# Fitting an antibody to an S1 motif domain

This site poses a mixed chemical problem: exposed aromatic and aliphatic side chains lie near charges of both signs, so a binder must cover greasy surface while accommodating polar neighbours. The target is an S1 motif domain-containing protein from Spirosomataceae, and the binder is an antibody Fv. All structures and outcomes here are model predictions, untested by experiment.

Target sequence: MTWQEAKKEYVIGQKIEGKVIYKAPFGDFIDLGVNQEFTVLIQIVDIFNMTEDNYKNKNYHPLGSIVSGIIIGFREHDKQIIFSQKT

Starting binder: VH: QVQLVQSGAEVKKPGSSVKVSCKASGYTFTSYYMHWVRQAPGQGLEWIGWIYPGLGITEYNEKFKGKATITADESTNTAYMELSSLRSEDTAVYYCARGSFDYGLDYWGQGTLVTVSS VL: DIQMTQSPSTLSASVGDRVTITCRSSQSFPPVIRNLFLEWYQQKPGKAPKLLIYKTSNLASGVPARFSGSGSGTEFTLTISSLQPDDFATYYCFQLFQTPSTFGQGTKVEVK

Binder residues are marked VH or VL and numbered sequentially along each chain, without an antibody numbering scheme.

## 1. VL K55R and N58T

Problem: In CDR-L2, VL K55 forms a salt bridge with target D78, and VL N58 hydrogen-bonds to target H77. Are these mutations predicted to help, hurt, or be neutral?

Solution: Neutral, so the starting design remains the lead. Arginine keeps the salt bridge but approaches the like-charged target R75, while threonine loses hold of H77. New packing elsewhere may compensate.

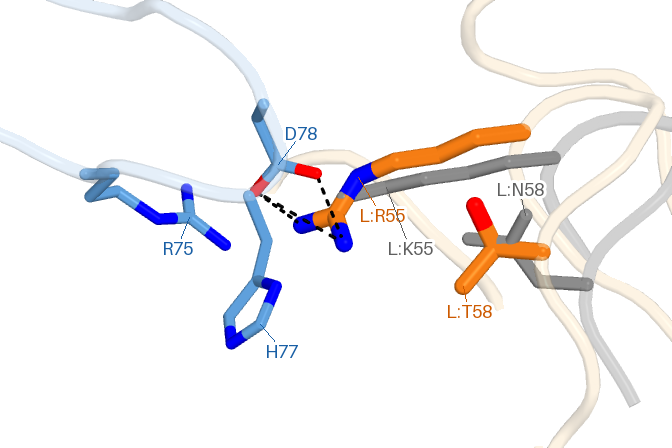
VL K55R and N58T near target R75, H77 and D78, with old side chains gray, new ones orange and the target blue. Only one of the repeated predictions is pictured each time, with dashes for its possible hydrogen bonds; the discussion ignores those that don't recur across predictions.

## 2. VH E59P, VH D102T and VL L96V

Problem: VH E59 pairs with target K58, VH D102 pairs with target R75, and VL L96 grazes target P25. Does predicted binding rise?

Solution: No, it falls. Proline still packs on target Y55 and threonine meets target F26, but both salt bridges vanish. That loss is a plausible cause, though no mutation is isolated.

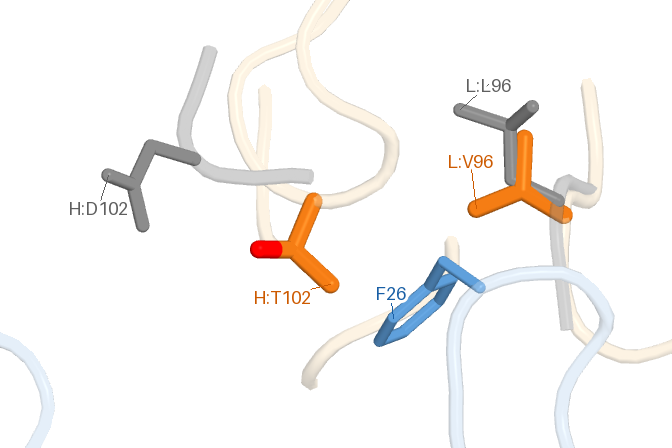
VH D102T and VL L96V near target F26, with the old binder laid onto the new pose.

## 3. VH Y52D

Problem: VH Y52, in CDR-H2, rests against target V45. How does aspartate rate for predicted binding?

Solution: Very harmful, most likely. The complex can no longer be placed reliably, leaving the new contacts unknown. A short, charged side chain probably makes a poor cover for valine.

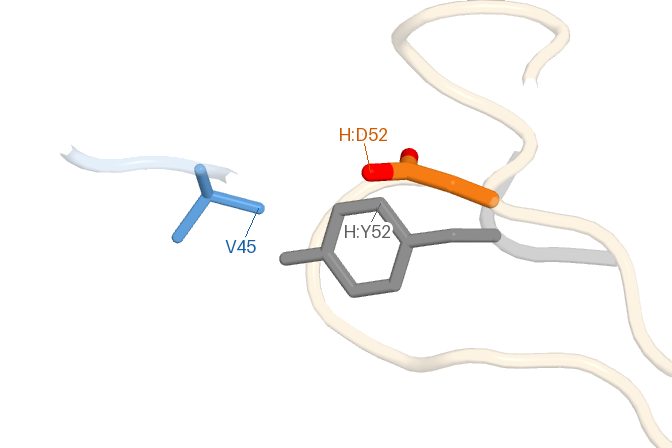
VH Y52D beside target V45.

## 4. VL T99S

Problem: VL T99, in CDR-L3, only brushes target P25. Is serine a predicted upgrade over the current lead?

Solution: Yes, and this design becomes the lead. Serine brushes P25 too, while VH Y33 gains packing on target I44. That contact also appears in design 1 without benefit, so the cause is unclear.

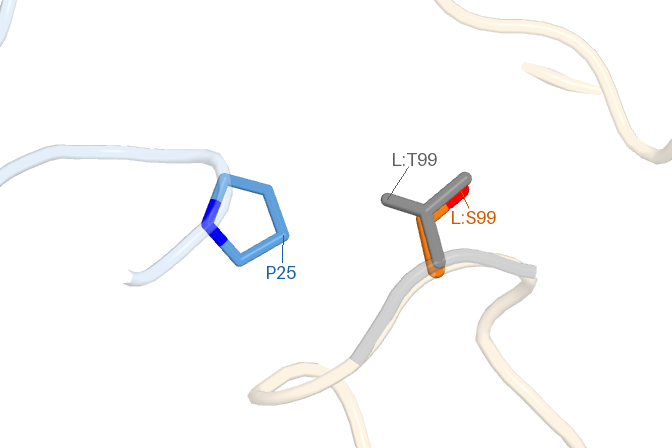
VL T99S beside target P25.

## 5. VL F97M

Problem: VL F97, also in CDR-L3, packs against target Y22. Does methionine improve predicted binding?

Solution: Yes, and it is carried forward. Methionine touches target Y22, F26 and F29, with a backbone hydrogen bond to Y22. Its flexible chain probably fits among these rings better than a rigid phenyl group.

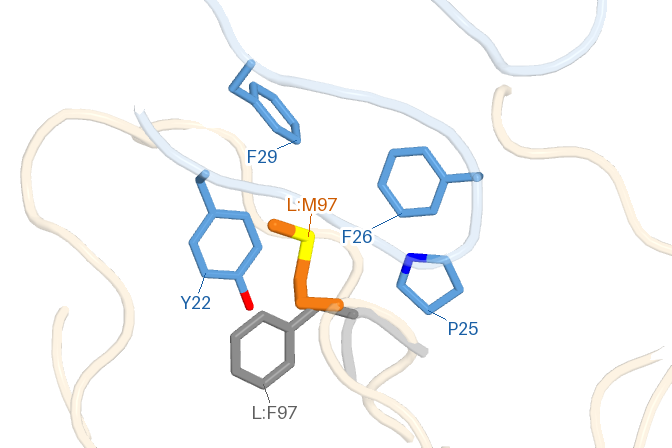
VL F97M among target Y22, P25, F26 and F29.

## 6. VL N58R

Problem: VL N58 packs on and hydrogen-bonds to target H77. Should arginine help, hurt, or be neutral?

Solution: It is predicted to be neutral, and the lead stands. Arginine reproduces both interactions, apparently gaining nothing from its charge here.

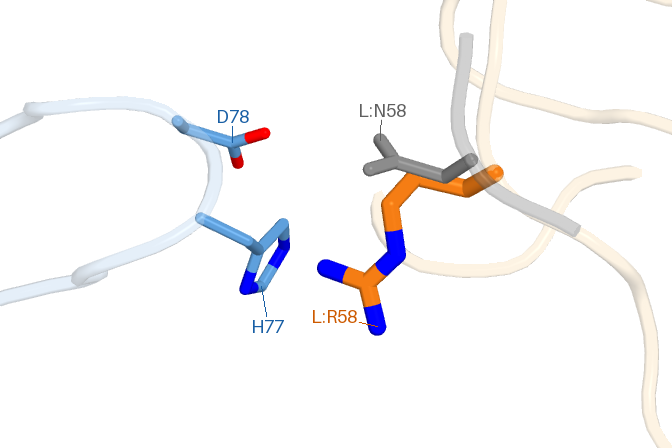
VL N58R near target H77 and D78.

## 7. VL V32I

Problem: VL V32, in CDR-L1, lies against target I21. Does computed binding rise with isoleucine?

Solution: No, it stays flat, and valine remains. Isoleucine keeps I21 and reaches target F38, but the added contact seems to count for little.

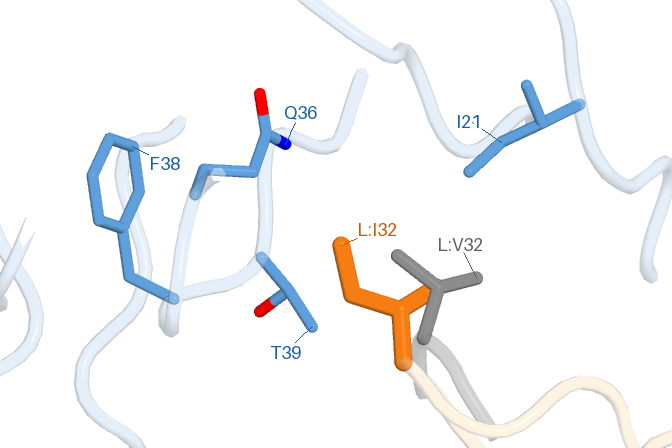
VL V32I near target I21, Q36, F38 and T39.

## 8. VL N58T and Q98I

Problem: VL N58 hydrogen-bonds to target H77, while VL Q98 skims target Y22 and P25. How does this pair rate for predicted binding?

Solution: Harmful, most likely. Threonine touches H77 without the hydrogen bond, and isoleucine still only skims its neighbours. The lost bond may matter, but design 1 tolerates that loss, so VL Q98I could also be responsible.

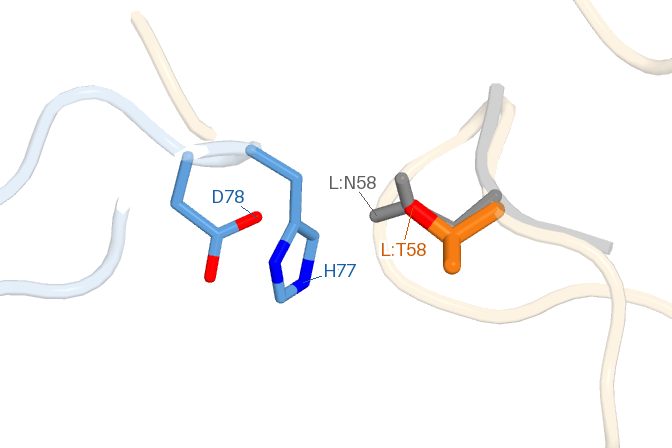
VL N58T near target H77 and D78.

## 9. VL F29I and N58R

Problem: VL F29, in CDR-L1, hardly touches target Y22, and VL N58 engages target H77. Is this pair a predicted upgrade?

Solution: Yes, and both mutations join the lead. Isoleucine makes no lasting target contact. Arginine now hydrogen-bonds to the backbone of H77 as well and forms a salt bridge with target D78, though VL M97 loses packing on Y22. Since arginine alone is neutral, the gain presumably needs VL F29I, by itself or in combination.

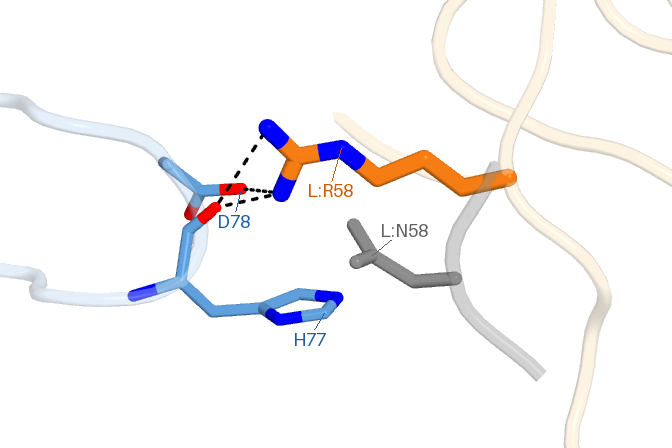
VL N58R near target H77 and D78.

## 10. VH Y33V

Problem: VH Y33, in CDR-H1, packs on target F26 and I44. Does valine improve predicted binding?

Solution: No, it makes it worse. Valine holds neither residue, and CDR-H2 contacts shift. It is probably too short to span this hydrophobic patch.

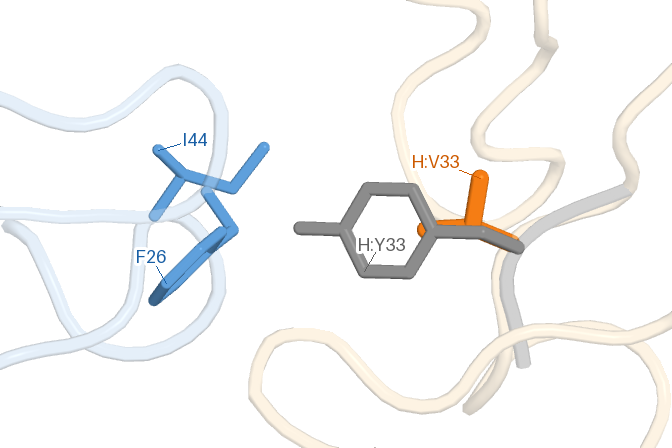
VH Y33V near target F26 and I44.

## 11. VH F101L

Problem: VH F101, in CDR-H3, contacts target F26 and L41. Is leucine expected to help, hurt, or be neutral?

Solution: Neutral, leaving the lead unchanged. Leucine keeps L41 and trades F26 for target Q43, while VH Y33 loses target I44. The ring appears dispensable.

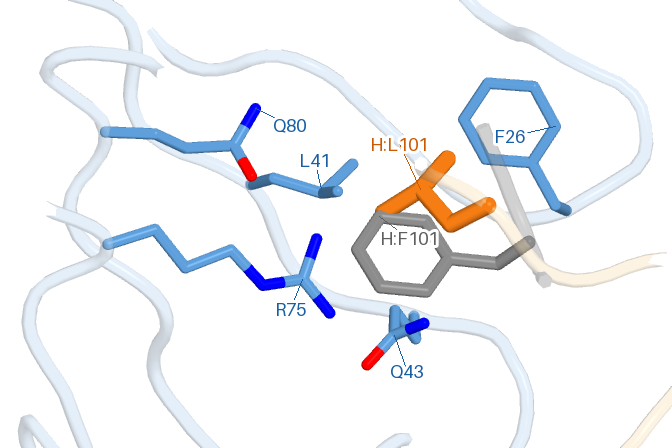
VH F101L near target F26, L41, Q43, R75 and Q80.

## 12. VH F101G

Problem: Glycine removes the side chain with which VH F101 meets target F26 and L41. Does predicted binding rise?

Solution: No, it stays flat, and phenylalanine is retained. Glycine scarcely touches F26, but VH Y103 gains a hydrogen bond to target D78, and VH D102 no longer sits near that like charge. These changes may offset the lost packing.

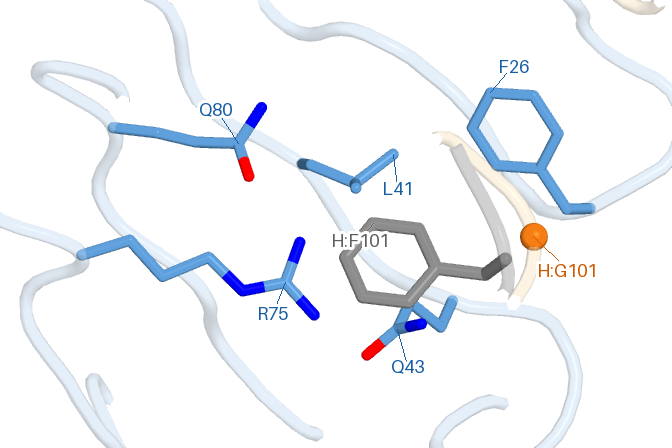
VH F101G near target F26, L41, Q43, R75 and Q80.

## 13. VH Y33F, VH S100G and VL V32I

Problem: VH Y33 covers target F26 and I44, VH S100 has no stable target contact, and VL V32 meets target I21. How does this trio rate for predicted binding?

Solution: Beneficial, most likely, and all three enter the lead. Phenylalanine and isoleucine preserve the old contacts, while VH F101 moves from target L41 to I44 and V45. Glycine may let CDR-H3 settle differently. VL V32I is neutral on an earlier lead, which points toward the VH mutations without separating them.

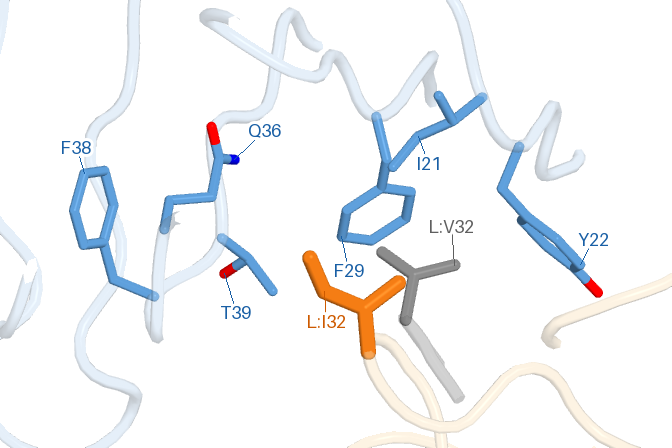
VL V32I near target I21, Y22, F29, Q36, F38 and T39.

## 14. VL P30F

Problem: VL P30, in CDR-L1, sits against target Y22. Is phenylalanine a predicted upgrade?

Solution: No, it is a downgrade and is dropped. The ring touches both target I21 and Y22, so the contacts do not explain the decline. Proline's rigidity may support the loop's shape.

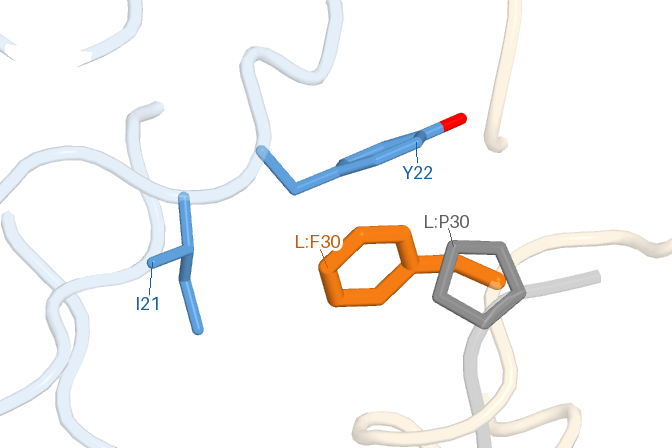
VL P30F near target I21 and Y22.

## 15. VL L96M

Problem: VL L96, in CDR-L3, packs on target F26. Does methionine improve predicted binding?

Solution: No, it is roughly neutral, and leucine stays. Methionine only grazes target P25 and F26, suggesting that this contact contributes little.

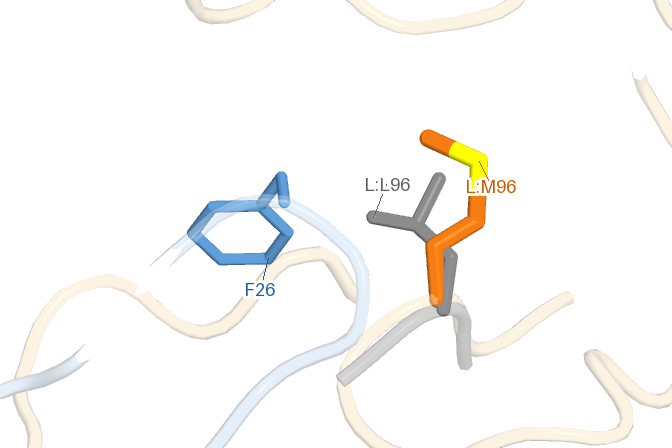
VL L96M beside target F26.

## What does this target want?

The best design is design 13, with a confidently modelled interface and far better predicted binding than the start. It carries VH Y33F and S100G, plus VL F29I, V32I, N58R, F97M and T99S.

Final binder: VH: QVQLVQSGAEVKKPGSSVKVSCKASGYTFTSYFMHWVRQAPGQGLEWIGWIYPGLGITEYNEKFKGKATITADESTNTAYMELSSLRSEDTAVYYCARGGFDYGLDYWGQGTLVTVSS VL: DIQMTQSPSTLSASVGDRVTITCRSSQSIPPIIRNLFLEWYQQKPGKAPKLLIYKTSRLASGVPARFSGSGSGTEFTLTISSLQPDDFATYYCFQLMQSPSTFGQGTKVEVK

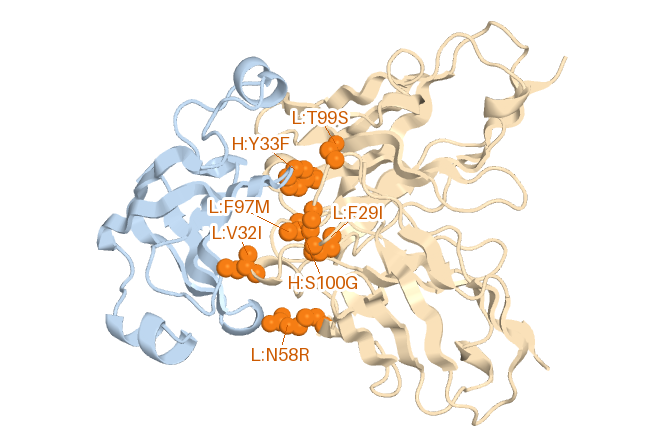
The final complex, with the target pale blue, the binder pale orange and side chains that differ from the start as orange spheres.

The predictions favor hydrophobic cover of the right shape: an aromatic ring at VH 33 over target F26 and I44, tyrosine at VH 52 against target V45, and flexible methionine at VL 97 among target Y22, F26 and F29. Around this core, the best design pairs VH E59 with target K58, VH D102 with target R75, and VL K55 and R58 with target D78, although the individual worth of these salt bridges is unresolved. VH 101, VL 32 and VL 96 tolerate the single mutations tried.

The predictions argue against aspartate at VH 52, a short side chain at VH 33, and phenylalanine in place of VL P30. They also disfavor the combination that removes both VH salt bridges, and VL N58T together with Q98I.